# Designing a nanobody against a bacterial Smr/MutS family protein

The surface this nanobody covers has two parts: an extended loop near the target's N-terminus, rich in proline and isoleucine, and a neighbouring helix that mixes charged and hydrophobic side chains.

Target sequence: MDDYFDDPVPIEINGILDLHHFSPKDVKHLIGDYINECRKAGIYELRIIHGKGTGALRRTVHSLLNKSSKVRSFHLADETRGSWGATIVNLKR

Starting nanobody: QVQLVESGGGLVQPGGSLRLSCAASGITFFISYMGWYRQAPGKQRELVARSFLSDNTKYADSVKGRFTISRDNDKSTVYLQMNSLKPEDTAVYYCNIQRILRGSGGPYESWGQGTQVTVSS

Modelled complex:
């Protein structure tokens, strides 16, 4: 268990959420909060970076997006947009 | 508007226990640092415990092993379980939230009004 952490590091509401250094058990709330803040800011296209790995985090992210009432559609990014280590999300307006 | 309401303070004998609660409203606060600070008369306010996400916690050395911070994200509430209380733990305890999602405007740090904890025989 890490008994300390650095000073707060801001996360910009710019449509890009990098999950690489977050625990998998935090992913649900991270994605939820981020989607809500993006919609408040008028941002409806997101890039969620989950990495390639074994695919476990990707599958978790996709499951959450399928269940979200605020998501219109999503798809894996192609090679020109950061490869399949990321998912592009289109939010409902 | 973020509002923080502390409760659970009081008078307790040395060796006793108290549980502080801080209910937050006006924010979903999972992506926030949530913490407890304390200030004894004539002293500077000091960090007691701080939590970020599910596994990231920090404690002042003077309370490690005796105090435990925890969160209930569904209730937007953070707790401080205080065991084995000592007279030197006597202070006003303040809840603190520091938002890290930047783009919504408004204050990024919020404090409660504080709750008194007094440890005396």

Residues are numbered sequentially along each chain, without an antibody numbering scheme. Every structure and outcome here is a computed prediction, untested by experiment.

At the start, the binder's CDR1 lies on the helix, CDR2 reaches target Phe5, Lys25 and Asp26, and CDR3 pairs its backbone with target Ile11 and Ile13. Each round of mutations is made on the working design, the best so far, and compared with it.

## Arginine 50 to lysine, tyrosine 59 to isoleucine, glycine 103 to arginine

Do these mutations compromise predicted binding? No, it stays about level, and the working design stands. In CDR2, Lys50 rests on target Phe5, which arginine only grazed, while position 59 makes no lasting contact. In CDR3, position 103 still just brushes target Ile13. All three seem peripheral.

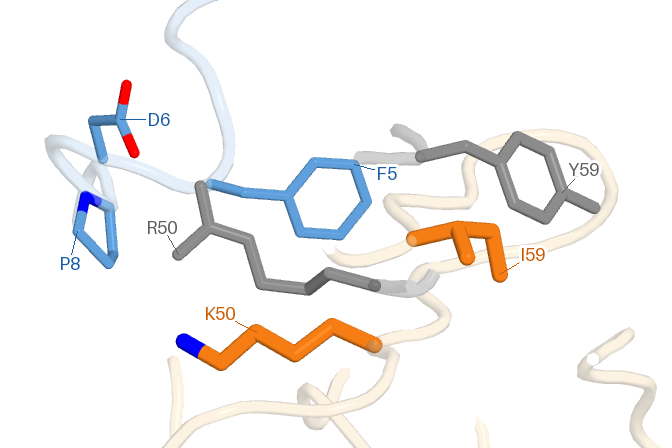
Arginine 50 to lysine and tyrosine 59 to isoleucine near target Phe5, Asp6 and Pro8, with old side chains gray, new ones orange and target residues blue. The close-ups each come from a single predicted structure, whose polar contacts are dashed; only those that persist from model to model count as bonds in the text.

## Aspartate 55 to tryptophan, lysine 58 to isoleucine, glycine 103 to isoleucine

Should we keep this trio? Cut it; predicted binding worsens, and no reliable pose emerges. In CDR2, Asp55 formed a salt bridge with target Lys25, and Lys58 lay against target Phe5. Losing the charge pair is a plausible cause, though the mutations cannot be separated.

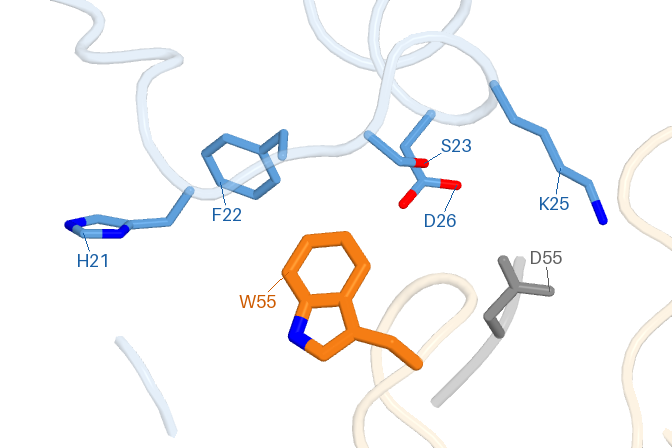
Aspartate 55 to tryptophan beside target Ser23, Lys25 and Asp26.

## Isoleucine 31 to leucine, tyrosine 33 to phenylalanine, aspartate 55 to phenylalanine, asparagine 56 to histidine

Is this design expected to bind more or less avidly? Less, with its placement uncertain. In CDR1, Ile31 touched target Leu30 and Asp33, while Tyr33 and CDR2's Asn56 shared target Phe5. An aromatic ring again replaces Asp55's charge, which is suggestive but not decisive.

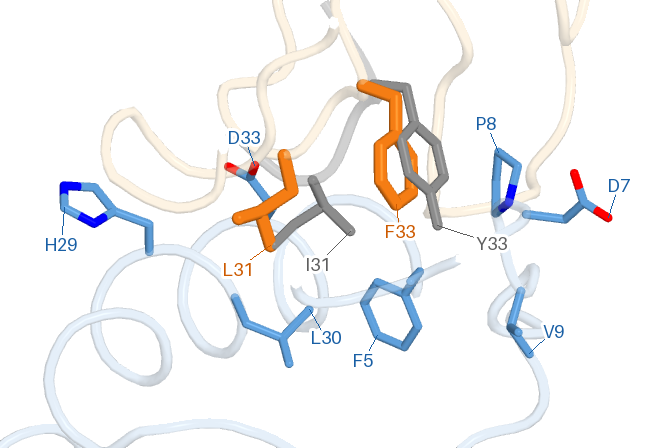
Isoleucine 31 to leucine and tyrosine 33 to phenylalanine near target Phe5, Pro8, Leu30 and Asp33.

## Arginine 50 to serine, isoleucine 100 to leucine, leucine 101 to phenylalanine

Does this combination weaken modelled binding? No, it improves it, giving a new working design. The pose shifts, and Ser50 sits clear of the target. In CDR3, Leu100 keeps the backbone hydrogen bond to target Ile11. Phe101 retains leucine's contacts with target Ile11, Ile13, Asp33 and Glu37 and adds Tyr34. The ring may better fill the space between loop and helix, though all three mutations share the credit.

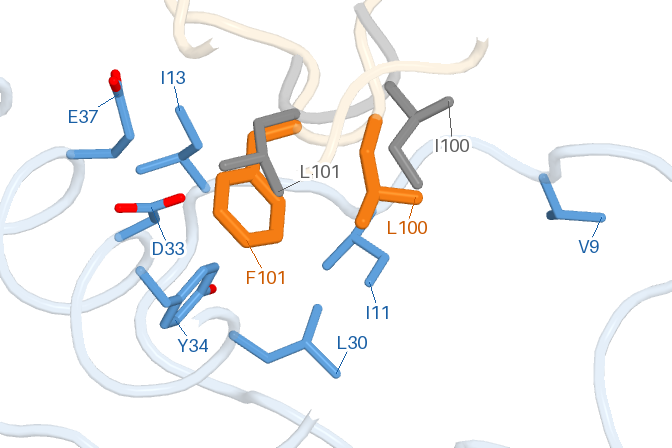
Leucine 101 to phenylalanine and isoleucine 100 to leucine among target Ile11, Ile13, Leu30 and Tyr34.

## Serine 54 to valine

Is valine worth keeping in CDR2? No; predicted binding falls. Serine hydrogen-bonded to target Asp26 through both backbone and side chain. Valine packs against target Lys25 and Asp26 but keeps only the backbone bond, so the carboxylate probably needs the hydroxyl.

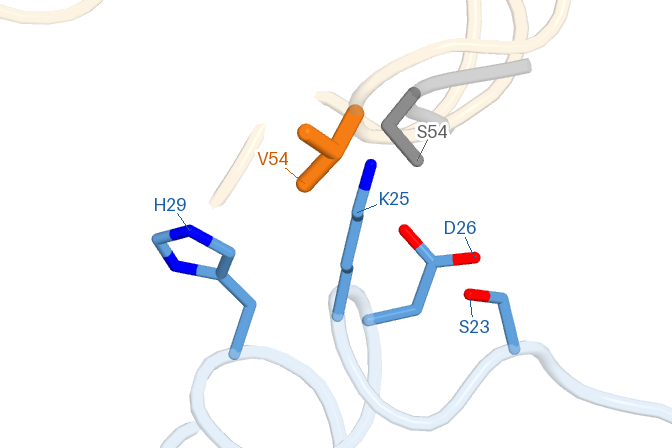
Serine 54 to valine beside target Lys25 and Asp26.

## Threonine 28 to arginine, serine 54 to tyrosine, leucine 100 to phenylalanine, arginine 102 to methionine

Is the modelled grip now tighter or looser? Far looser, and no dependable pose is found. CDR1's Thr28 touched target Asp33, Ser54 bonded to target Asp26, and Leu100 and Arg102 made CDR3's backbone bonds. Bulkier side chains at three of these sites may crowd the interface.

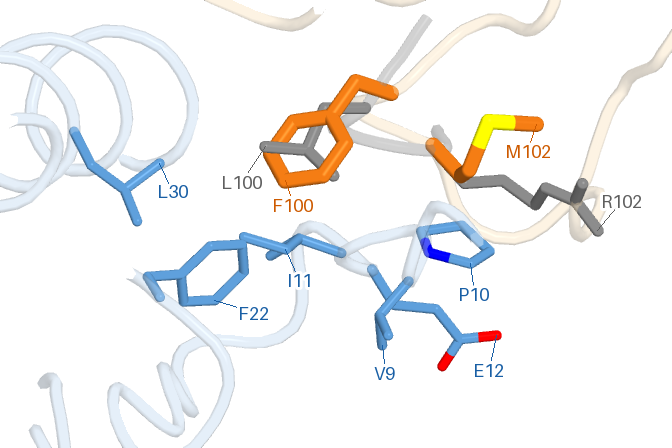
Leucine 100 to phenylalanine and arginine 102 to methionine near target Pro10, Ile11 and Phe22.

## Isoleucine 31 to valine, phenylalanine 101 to leucine, glycine 103 to serine

Do these mutations cost predicted affinity? Yes, so they are dropped. Val31 trades target His29 for Leu30, Ser103 stays marginal, and Leu101 touches the same residues as phenylalanine did. The contacts do little to explain the loss, though smaller side chains may fit less snugly.

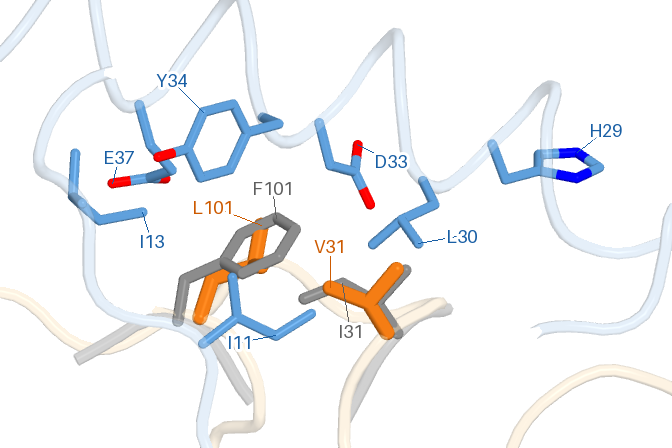
Phenylalanine 101 to leucine and isoleucine 31 to valine near target Ile13, Leu30, Asp33 and Tyr34.

## Isoleucine 31 to threonine

What is the call on threonine here? Keep it; predicted binding improves, and the working design takes it on. Like isoleucine, it packs against target His29 and Asp33, but it also reaches Leu30 and hydrogen-bonds to Asp33. A branched side chain bearing a hydroxyl appears to suit this partly oily, partly acidic spot.

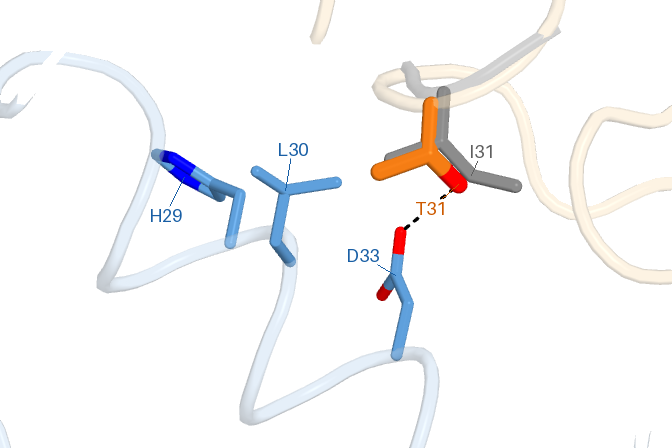
Isoleucine 31 to threonine against target His29, Leu30 and Asp33.

## Phenylalanine 30 to leucine, aspartate 55 to glycine, arginine 102 to glutamate

Should we expect stronger or weaker binding? Weaker, it seems. CDR1's Leu30 still meets target His29, and Glu102 preserves the contact with target Pro10 and both backbone bonds. Gly55, however, gives up the salt bridge to target Lys25. That loss may be responsible, as may placing glutamate near an acidic loop.

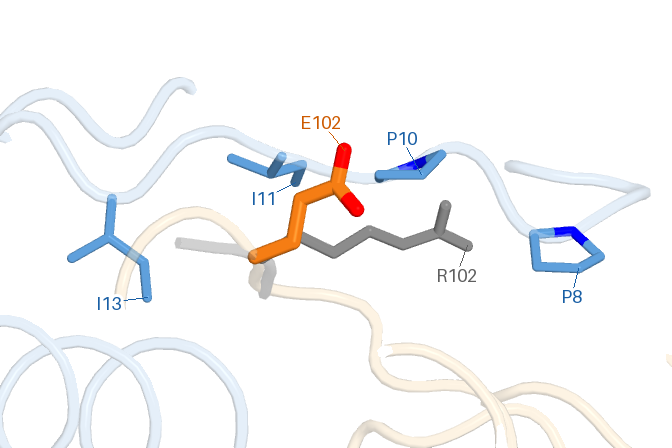
Arginine 102 to glutamate beside target Pro10, Ile11 and Ile13.

## Serine 50 to valine, serine 54 to threonine, glycine 103 to serine

Does this set harm computed binding? No, it roughly matches the working design, which stays. Val50 picks up target Phe5, and Ser103 remains at the edge. Thr54 keeps both hydrogen bonds to target Asp26. Threonine is shaped like valine, so this supports the idea that the hydroxyl matters at 54.

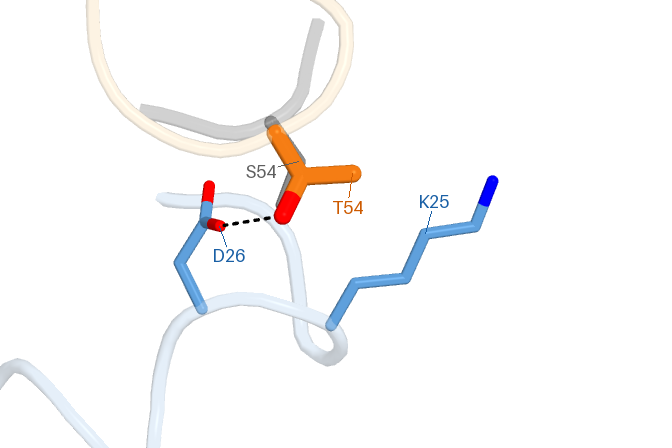
Serine 54 to threonine beside target Lys25 and Asp26.

## Threonine 28 to serine, glycine 103 to serine, glycine 106 to serine

Do we keep three serines or cut them? Keep them; modelled binding improves, and they join the working design. Ser28 preserves threonine's packing on target Asp33 and hydrogen bond to Glu37. In CDR3, Ser103 grazes the target and Ser106 stays away. Framework Leu47 now touches target Phe5, but the contacts offer no clear explanation. Replacing glycines might steady the loop.

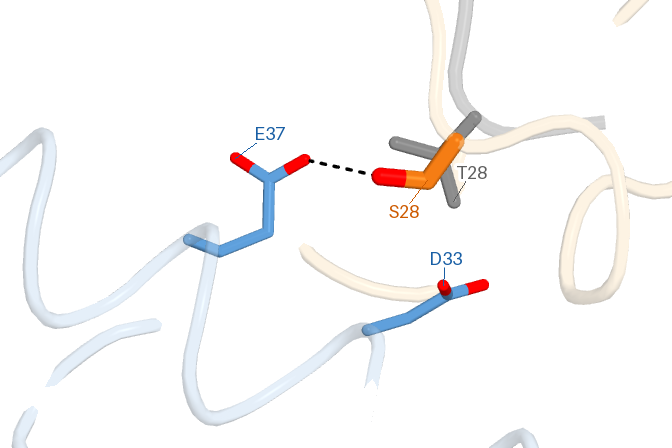
Threonine 28 to serine near target Asp33 and Glu37.

## Serine 28 to glycine, phenylalanine 101 to glycine, serine 103 to phenylalanine

Does predicted affinity rise or fall? It falls steeply, leaving no trustworthy pose. Phe101 had spanned target Ile11, Ile13, Leu17, Leu30, Asp33, Tyr34 and Glu37. Emptying that site is the likeliest cause, although Ser28's hydroxyl also goes and position 103 gains bulk.

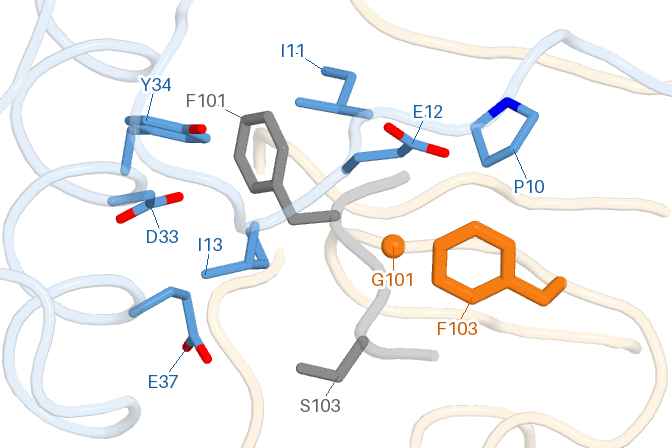
Phenylalanine 101 to glycine and serine 103 to phenylalanine near target Ile11, Ile13 and Tyr34.

## Phenylalanine 30 to isoleucine, tyrosine 33 to isoleucine, leucine 53 to methionine, lysine 58 to asparagine

Is predicted binding compromised here? No, it improves, and this becomes the working design. Binder Ile30 and Ile33 keep the contacts with target His29 and Pro8, so neither site seems to need a ring. CDR2's Met53 stays on target Asp26 while exchanging Phe22 for Leu30, and Asn58 is marginal. Ser28 moves its hydrogen bond to target Asp33, and Asp55 gains one to Ser23. No single mutation can claim the gain.

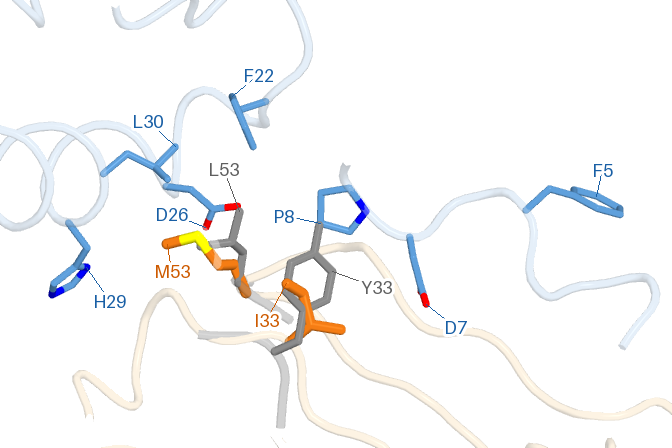
Leucine 53 to methionine and tyrosine 33 to isoleucine near target Pro8, Phe22, Asp26 and Leu30.

## Leucine 100 to threonine

Does threonine earn a place in CDR3? No; computed binding is far worse. Leucine reached target Pro8, Ile11 and Phe22. Threonine keeps the packing and backbone bond with Ile11 but loses the other two. It is probably too short and polar for this hydrophobic patch.

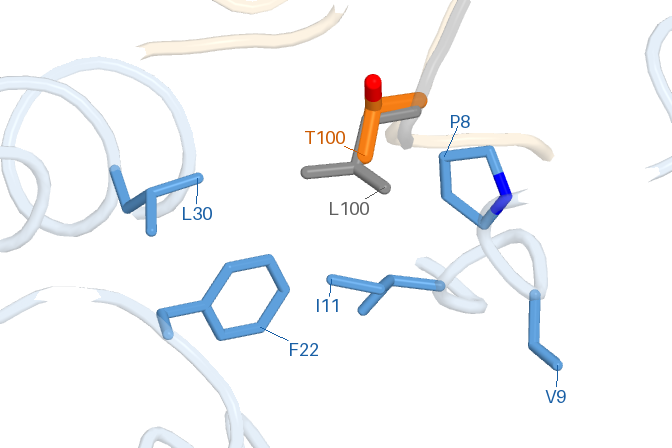
Leucine 100 to threonine among target Pro8, Ile11 and Phe22.

## Serine 50 to arginine, methionine 53 to leucine, phenylalanine 101 to leucine

With these reversions, is binding expected to be more or less avid? Less. Arg50 gains a salt bridge to target Asp7, and Leu53 swaps target Leu30 for Phe22. But Leu101 loses target Ile13, Leu30 and Glu37, and Leu100 slips off target Pro8 and Phe22. Thinner hydrophobic packing apparently outweighs the new charge pair.

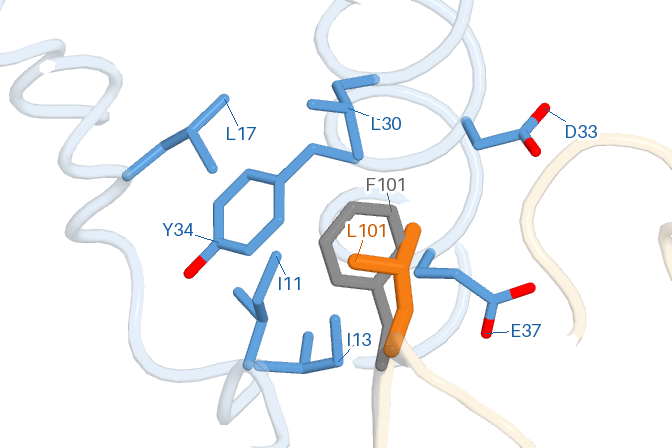
Phenylalanine 101 to leucine near target Ile11, Ile13, Leu30 and Tyr34.

## Serine 50 to arginine

Does arginine alone hurt predicted binding? Yes, so serine stays. Serine only skimmed target Asp7, whereas arginine forms a salt bridge with it and bonds to the backbone of target Phe5. Yet Leu100 again loses target Pro8, suggesting that the long side chain disturbs more valuable packing nearby.

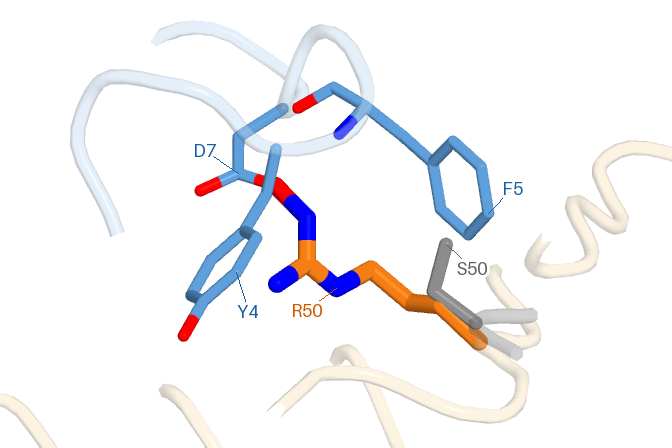
Serine 50 to arginine near target Tyr4, Phe5 and Asp7.

## What this target wants from a binder

The best design is the one that introduced Ile30, Ile33, Met53 and Asn58. It has a confidently modelled interface and is predicted to bind far better than the starting nanobody.

Final sequence: QVQLVESGGGLVQPGGSLRLSCAASGISFITSIMGWYRQAPGKQRELVASSFMSDNTNYADSVKGRFTISRDNDKSTVYLQMNSLKPEDTAVYYCNIQRLFRSSGSPYESWGQGTQVTVSS

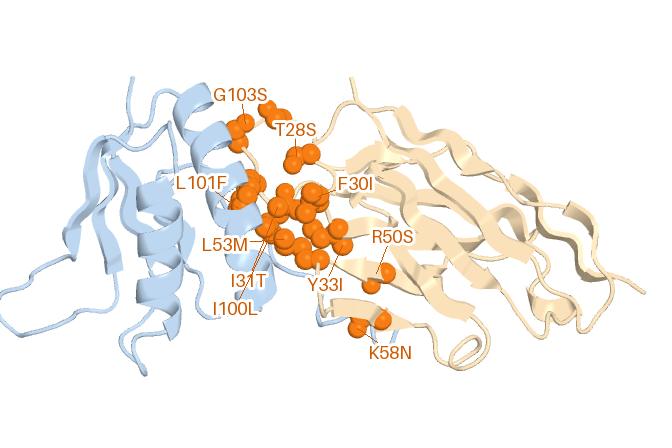
The final complex, with the target pale blue, the binder pale orange and side chains that differ from the start as orange spheres.

The predictions favor a hydrophobic centre in CDR3: leucine at 100 against target Pro8, Ile11 and Phe22, and phenylalanine at 101 between loop and helix. Backbone bonds from positions 100 and 102 to target Ile11 and Ile13 hold this segment in register.

Around that centre, they favor small polar partners for the helix's charges: threonine at 31 for target Asp33, serine or threonine at 54 for Asp26, and aspartate at 55 for Lys25. Aliphatic side chains serve at 30, 33 and 53.

They argue against shrinking 100 or 101, removing the hydroxyl at 54 or the charge at 55, and putting arginine at 50, despite its salt bridge. The cases for Phe101 and Asp55 rest on combined mutations and are less certain.